Student: How does a helical minibinder grip a surface where greasy leucines, valines and methionines lie among charged side chains? The target is a damage-control phosphatase ARMT1-like metal-binding domain-containing protein from Oscillospiraceae.

Target sequence: MLMHHACMLCNLNQVYRVIRLLDMDEEEELRLSVKRSEDPLCGALRLAAAGNQIDFAGSREVRFVMEEVYHRMNGMLAVDDSGQLFKDLKDAKSVLYIGDNCGEIVLDKLFIEEIRKQYPDLSVTYGVRGEPIVNDVTILDARMTGMERVAEVIENGSGALGTVLSDTSLQFRNVFEKADVIISKGQGNFESLSECTDKNIYHLMMVKCERIAGILKAPVGELICCHGVR

Starting binder: GVPMVEKEIKEFRRTADSILNKGKKGMPLEDVKAELRPLARNLHIFMLDNFSIIDANQKLTDMIAEILASLIDYLEEKQQ

The two are predicted to dock like this:
């Protein structure tokens, strides 16, 4: 096949390559893609759920990100409680957004920007790990990406994987208990928060293994927004 | 529609060629990049806003690809 059979998804990858060669702000170009989508709030949610595509890598450096970004923004959620999430956010005064991996924080920030645009009176807190563990997001990552411009950032006081509440600080637990809505990123938080049946938690993630696929009744590789634990 | 979108793609092509010609005639790379940044931003927005129209028309899709290839070829060569 010759280059004369280009497709627009390939063209999106190539303009992103130009953006990188010109040392342009890749986050701002990603923000433009979200803003120009048919439904920016839902598109940003889907990107946040897909965060694992960015987290694969360091190695991916996401040279082809725009094709994947476009695909995921316009894709579907295999479990889709997002309508109820947005209804709950409309009535909420506070949301706690619990991060997962440092490679996902830009996508979390873009989603929080859309949330704040839609619900301007909502108080948003972004939770990070108290200590560095592998690629988990920390307060340094939040500062370097400018998360503090869109959310109050707190450490959970723990070095444990996921969010093991008994290991978190009193300050974090107080925020957790008072939050009207909790958005939880990633499989580790899904598993560690499964016992919190009295909290209004929505999990955003990609299904990574067959055990979770069985629990959620969603194939491996699919995106989910799930209210509680099924 | 298609005629209007094609006209705008041709304008992007002429602008890109003009800037690249300045580079070939000695404009420093950082000055060429500075002129290319707004072009790249505007082309990106144009592609997003007109995605369906362009994607449905192989000629328009190929015209975009040719502009992007020209930019990439120049920029990669100059970074050598």
């Amino acid at each position: 096949m010759l280059m004369h059979h280009a497709c627009m998804l390939c063209n999106l990858n190539q303009v992103y390559r130009v953006i990188r060669l010109l040392d342009m702000d890749e986050e701002e170009e990603l923000r433009l893609s979200v803003k120009r989508s048919e439904d920016p709030l839902c598109g940003a949610l889907r990107l946040a759920a897909a965060g694992n595509q960015i987290d694969f890598a360091g190695s991916r450096e996401v040279r082809f990100v725009m094709e994947e970004v476009y695909h995921r923004m316009n894709g579907m959620l295999a479990v889709d409680d997002s309508g109820q999430l947005f209804k709950d956010l409309k009535d909420a005064k506070s949301v706690l957004y619990i991060g997962d991996n440092c490679g996902e924080i830009v996508l979390d920030k873009l989603f929080i920007e859309e949330i704040r645009k839609q619900y301007p009176d909502l108080s948003v807190t972004y939770g990070v790990r108290g200590e560095p563990i592998v690629n988990d997001v920390t307060i340094l990552d939040a500062r370097m990406t400018g998360m503090e411009r869109v959310a109050e950032v707190i450490e959970n006081g723990s070095g444990a994987l996921g969010t093991v509440l008994s290991d978190t600080s009193l300050q974090f637990r107080n925020v957790f208990e008072k939050a009207d809505v909790i958005i939880s990123k990633g499989q580790g938080n899904f598993e560690s928060l499964s016992e919190c049946t009295d909290k209004n938690i929505y999990h955003l993630m990609m299904v990574k293994c067959e055990r979770i696929a069985g629990i959620l009744k969603a194939p491996v590789g699919e995106l989910i927004c799930c209210h509680g634990v099924r | 529609g298609v005629p209007m979108v094609e006209k705008e793609i041709k304008e992007f092509r002429r602008t890109a060629d003009s800037i690249l010609n300045k580079g070939k005639k000695g404009m420093p790379l950082e000055d060429v990049k500075a002129e290319l940044r707004p072009l790249a931003r505007n082309l990106h927005i144009f592609m997003l806003d007109n995605f369906s129209i362009i994607d449905a028309n192989q000629k328009l899709t190929d015209m975009i690809a040719e502009i992007l290839a020209s930019l990439i070829d120049y920029l990669e060569e100059k970074q050598q």

Tutor: It has to cover nonpolar patches without stranding polar groups, here using its second and third helices. Every structure and outcome we discuss is a computer prediction, not a laboratory measurement. Each mutant is compared with the baseline, the best binder so far.

Student: What does L48I+L68F do to the binder?

Tutor: The modelled interaction is essentially unchanged, so the baseline stays. On helix 2, isoleucine touches target S33 and R36 as leucine does. On helix 3, F68 trades target N11 for V18, exchanging contacts more than adding them.

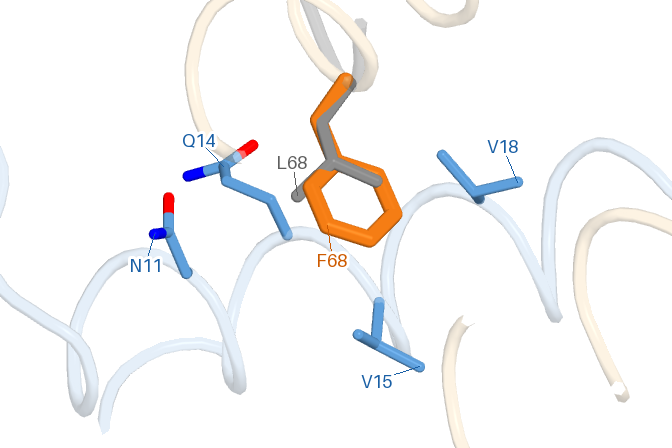
Binder L68F beside target N11, Q14, V15 and V18, with the old side chain gray, the new one orange and target residues blue. Throughout, dashed lines are the polar contacts of just the one model drawn; the text counts only contacts that most of the models share.

Student: And M47F+E76D?

Tutor: Again the predicted interaction holds level. F47 meets the same target residues as methionine: M8, N11, L12 and V15. The shorter D76 leaves target L21 but keeps the salt bridge to R17.

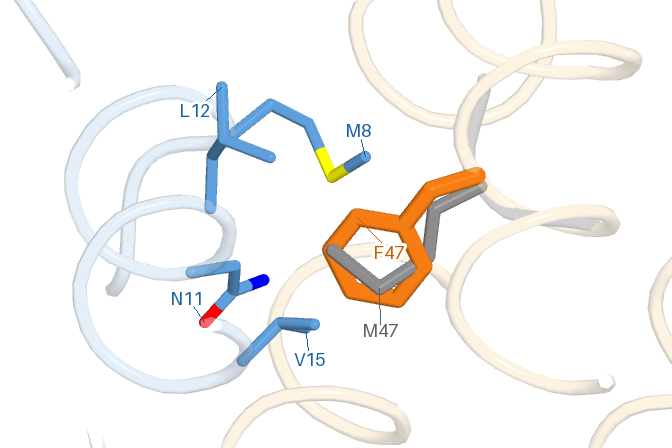
Binder M47F with target M8, N11, L12 and V15.

Student: How about L36G+R37K?

Tutor: It makes little difference in the model. Glycine nearly abandons target L22, while lysine still lies against L22 and M24 but lacks arginine's hydrogen bond to the L22 backbone. Those lost contacts seem dispensable.

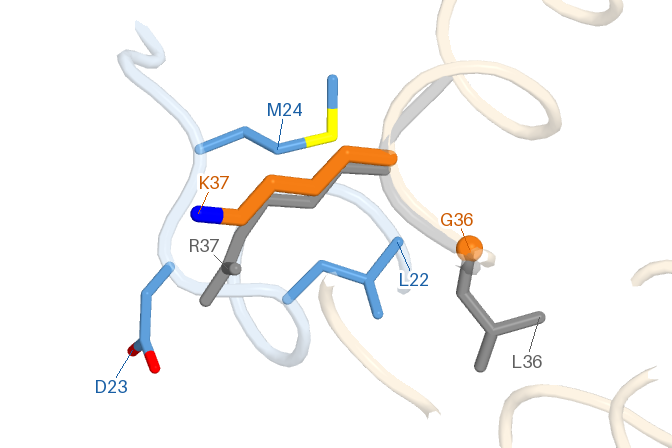
Binder R37K and L36G near target L22, D23 and M24.

Student: What happens with H44N+L48F+D49S?

Tutor: The modelled interaction gets stronger, and this becomes the baseline. N44 replaces histidine's hydrogen bond to target E29 with bonds to Y16 and S33. F48 reaches a largely hydrophobic pocket that includes target L12, L30, M66, Y70 and M73. S49 exchanges a salt bridge with target R36 for a hydrogen bond to its backbone, and binder S52 now bonds to target E38. Burying the ring plausibly helps, but the three substitutions share the credit.

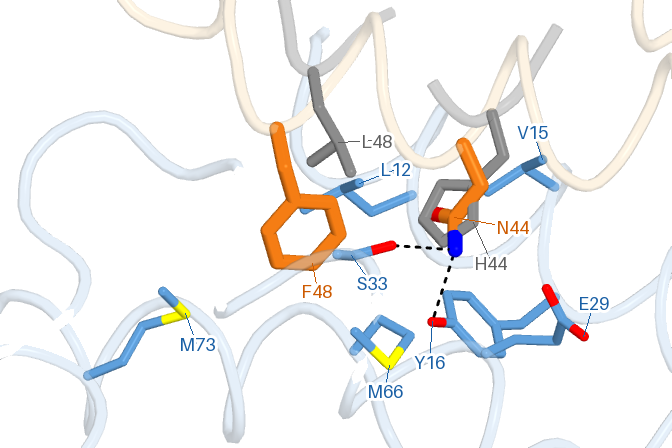
Binder L48F and H44N among target L12, V15, Y16, E29, S33, M66 and M73.

Student: What about L75I+E76S on that baseline?

Tutor: No real change is predicted. I75 keeps target L22 but lets go of L21, and S76 loses the salt bridge to target R17. This end of helix 3 appears forgiving.

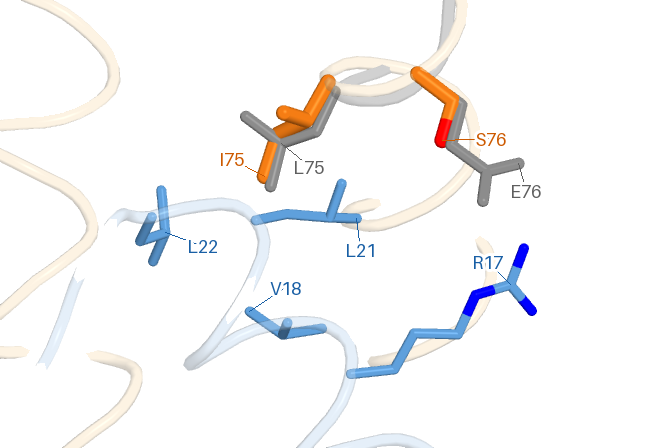
Binder L75I and E76S near target R17, V18, L21 and L22.

Student: And K33Y+R41F+E76L?

Tutor: The modelled interaction gets much weaker. The substitutions remove salt bridges to target D23, E29 and R17, respectively. The binder shifts, F41 rests against target E26, and binder N44 loses target Y16. Since the previous mutant tolerates losing the R17 bridge, I suspect positions 33 and 41.

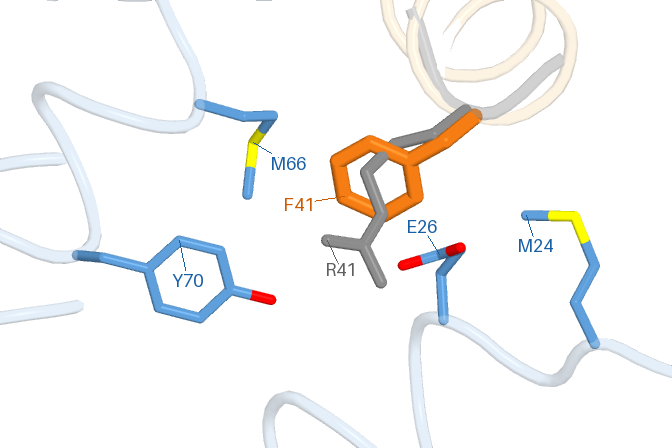
Binder R41F, with the old binder laid onto the new pose, and target M24, E26, M66 and Y70.

Student: Where does D55S+T61L+L75V leave things?

Tutor: About level in the prediction. S55 still touches target M8, while V75 only grazes target L21 and L22. L61 preserves threonine's contacts with target A6, C7 and M8, and its hydrogen bond to N11 uses the binder backbone, so it needs no hydroxyl.

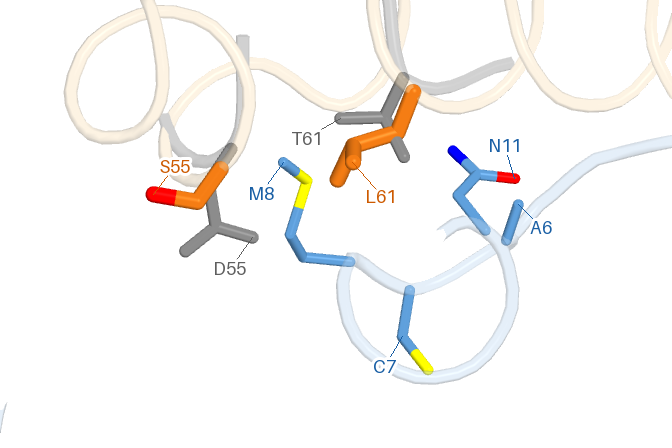
Binder T61L and D55S beside target A6, C7, M8 and N11.

Student: What comes of I45A+F48L+F51Y?

Tutor: A weaker modelled interaction. Of the ring's pocket partners, L48 retains only target L12 and Y70. A45 loses target L32, Y51 loses target L9, and binder N44 no longer bonds to target Y16. An underfilled pocket is one likely cause.

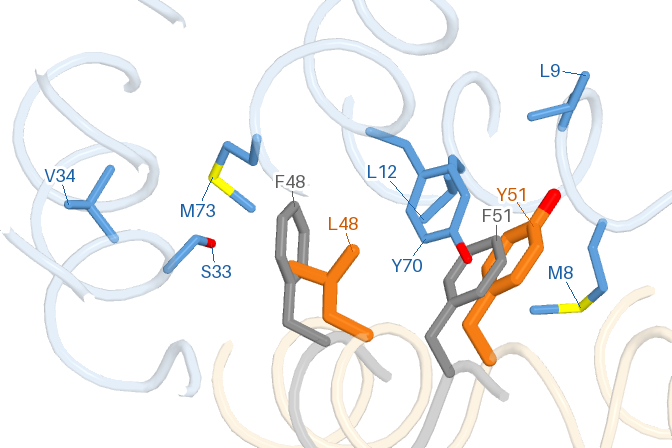
Binder F48L and F51Y with target M8, L9, L12, S33, V34, Y70 and M73.

Student: And F48L+S49A?

Tutor: This also weakens the modelled interaction. Leucine reaches just target L12 and S33. Alanine, lacking a hydroxyl, drops the bond to the target R36 backbone, and binder S52 loses target E38. Both F48L mutants point toward a need for the ring, though neither isolates it.

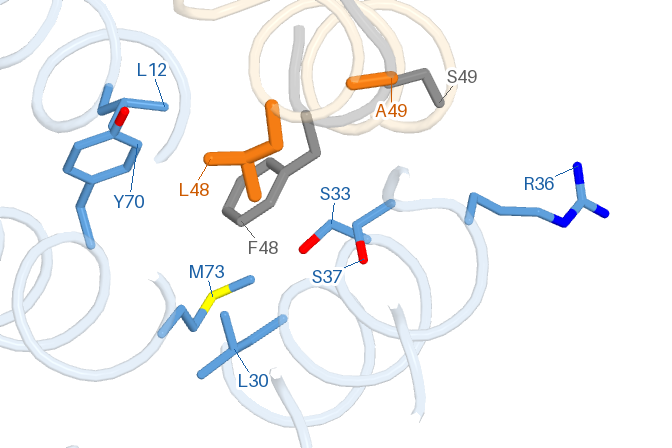
Binder F48L and S49A with target L12, L30, S33, R36, S37, Y70 and M73.

Student: How does K33N+R41F+I72L fare?

Tutor: The predicted interaction becomes far weaker. L72 keeps isoleucine's partners, but the bridges to target D23 and E29 vanish and the binder shifts. F41 touches more of the target than arginine does, including M24, L32 and M66, yet that apparently cannot replace charge pairing.

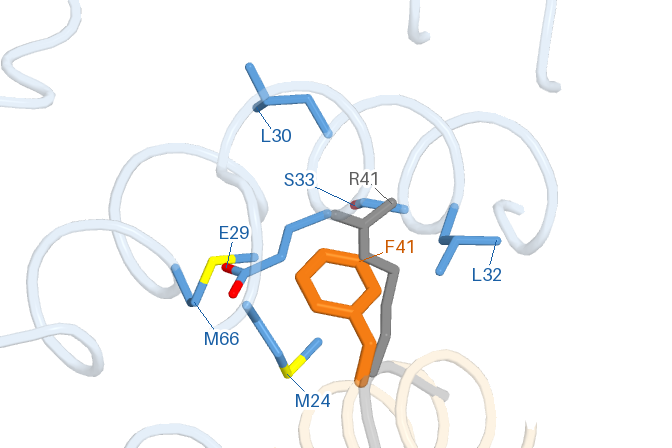
Binder R41F, with the old binder laid onto the new pose, and target M24, E29, L30, L32, S33 and M66.

Student: What about S49N+N50H?

Tutor: The modelled interaction gets weaker. N49 still bonds to the target R36 backbone, and position 50 goes from brushing target E38 to no stable contact. The losses are indirect: binder S52 releases target E38, and binder F48 leaves target M66. Larger side chains may disturb the fit beside this target loop.

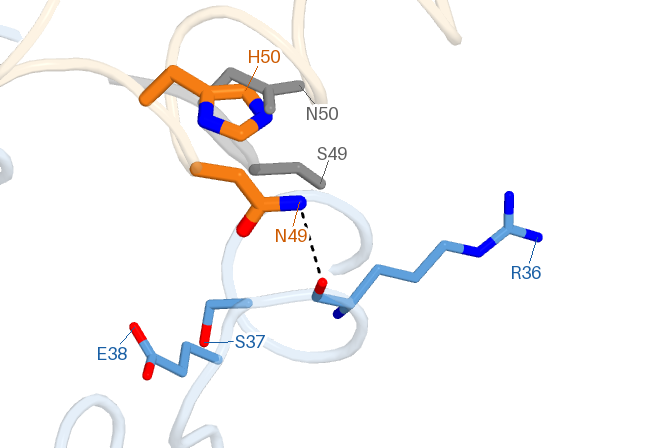
Binder S49N and N50H near target R36, S37 and E38.

Student: And R41T+D55F+L75I?

Tutor: In the model, the interaction weakens. F55 and I75 keep their predecessors' partners. T41 hydrogen-bonds to target E29, but has no charge to pair with it and misses target L32, which may explain the decline.

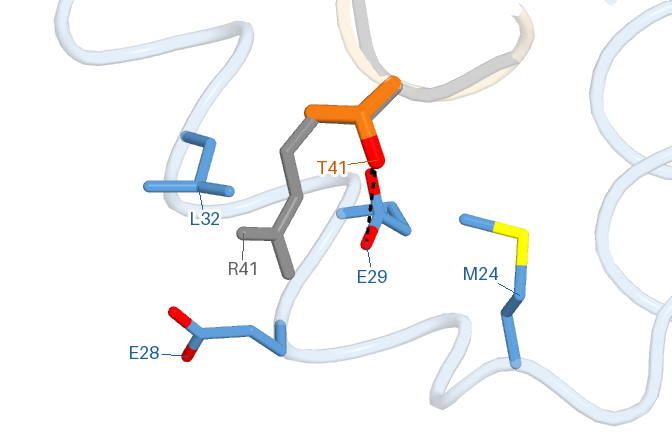
Binder R41T with target M24, E28, E29 and L32.

Student: What does L36Y+A40I+N44Q do?

Tutor: It leaves the modelled interaction much weaker. Y36 stays on target L22, while the bulkier I40 contacts target V18 and L22 instead of M24. Q44, one methylene longer than asparagine, keeps the bond to target S33 and adds one to the E29 backbone, but loses Y16 and I19. Crowding along helix 2 is plausible, though I cannot single out a substitution.

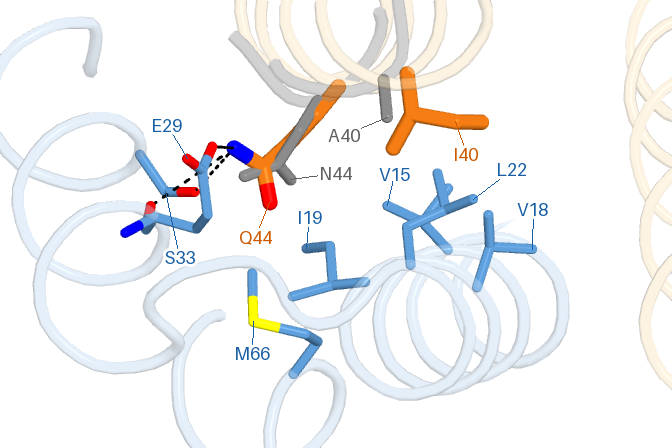
Binder N44Q and A40I with target V15, V18, I19, L22, E29, S33 and M66.

Student: How about R41L+T61V?

Tutor: The modelled interaction gets far weaker. V61 retains all of threonine's contacts, whereas L41 loses the salt bridge and hardly reaches target M24, E29 or L32. That makes losing the arginine the likelier cause.

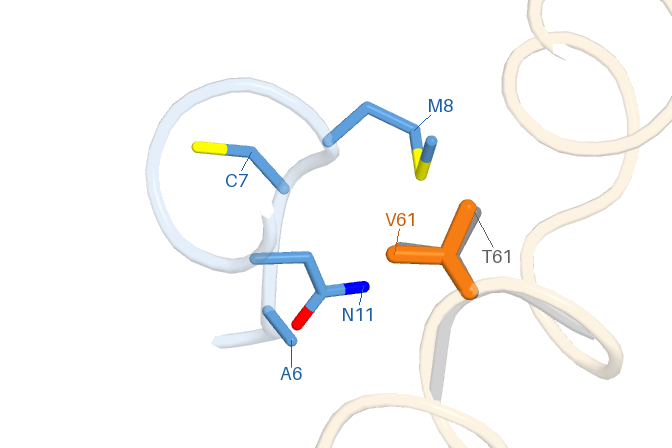
Binder T61V beside target A6, C7, M8 and N11.

Student: And F51W+E76L?

Tutor: This strengthens the modelled interaction and becomes the baseline. On helix 2, W51 keeps target M8, L12 and Y70, gives up L9, and adds a hydrogen bond from its backbone to target E38. Binder F48 gains target V34 but loses M66. L76 keeps target L21 without the R17 bridge. The larger ring may seat the helix better, but its effect is not separated from leucine's.

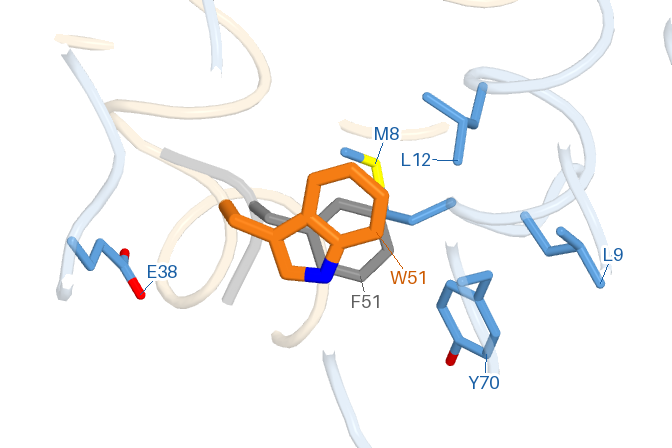
Binder F51W with target M8, L9, L12, E38 and Y70.

Student: Which design is best overall?

Tutor: That one, carrying H44N+L48F+D49S+F51W+E76L. Its modelled interaction is far stronger than the starting binder's, and the interface is confidently predicted.

Final binder: GVPMVEKEIKEFRRTADSILNKGKKGMPLEDVKAELRPLARNLNIFMFSNWSIIDANQKLTDMIAEILASLIDYLLEKQQ

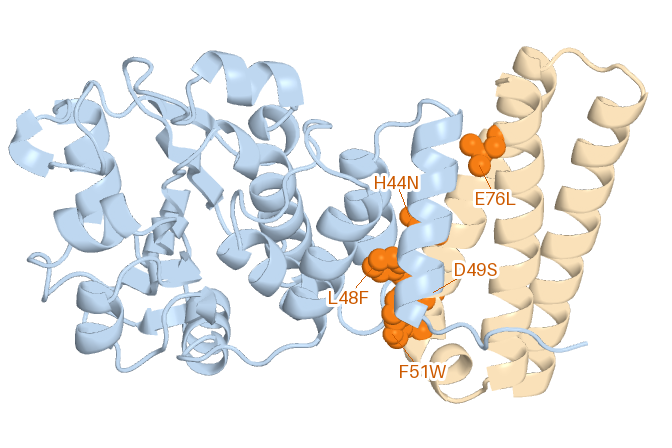
The whole final complex, with the target pale blue, the binder pale orange and side chains that differ from the start as orange spheres.

Student: So what does this target want from a binder?

Tutor: The predictions favor an aromatic anchor flanked by polar contacts on binder helix 2. That means F48 in the pocket around target L12, L30 and M73, and W51 against target M8 and Y70. Compact N44 bonds to target Y16 and S33, S49 to the target R36 backbone, and S52 to target E38. Positively charged R41 pairs with target E29, and K33, less clearly needed, with target D23.

Helix 3 covers the target from M8 to L22, and appears to tolerate varied side chains at binder positions 61, 68, 75 and 76. The predictions argue against neutralizing binder position 41, shrinking 48, enlarging 40 and 44 together, or disturbing the serines, with the caution that each lesson comes from combined substitutions.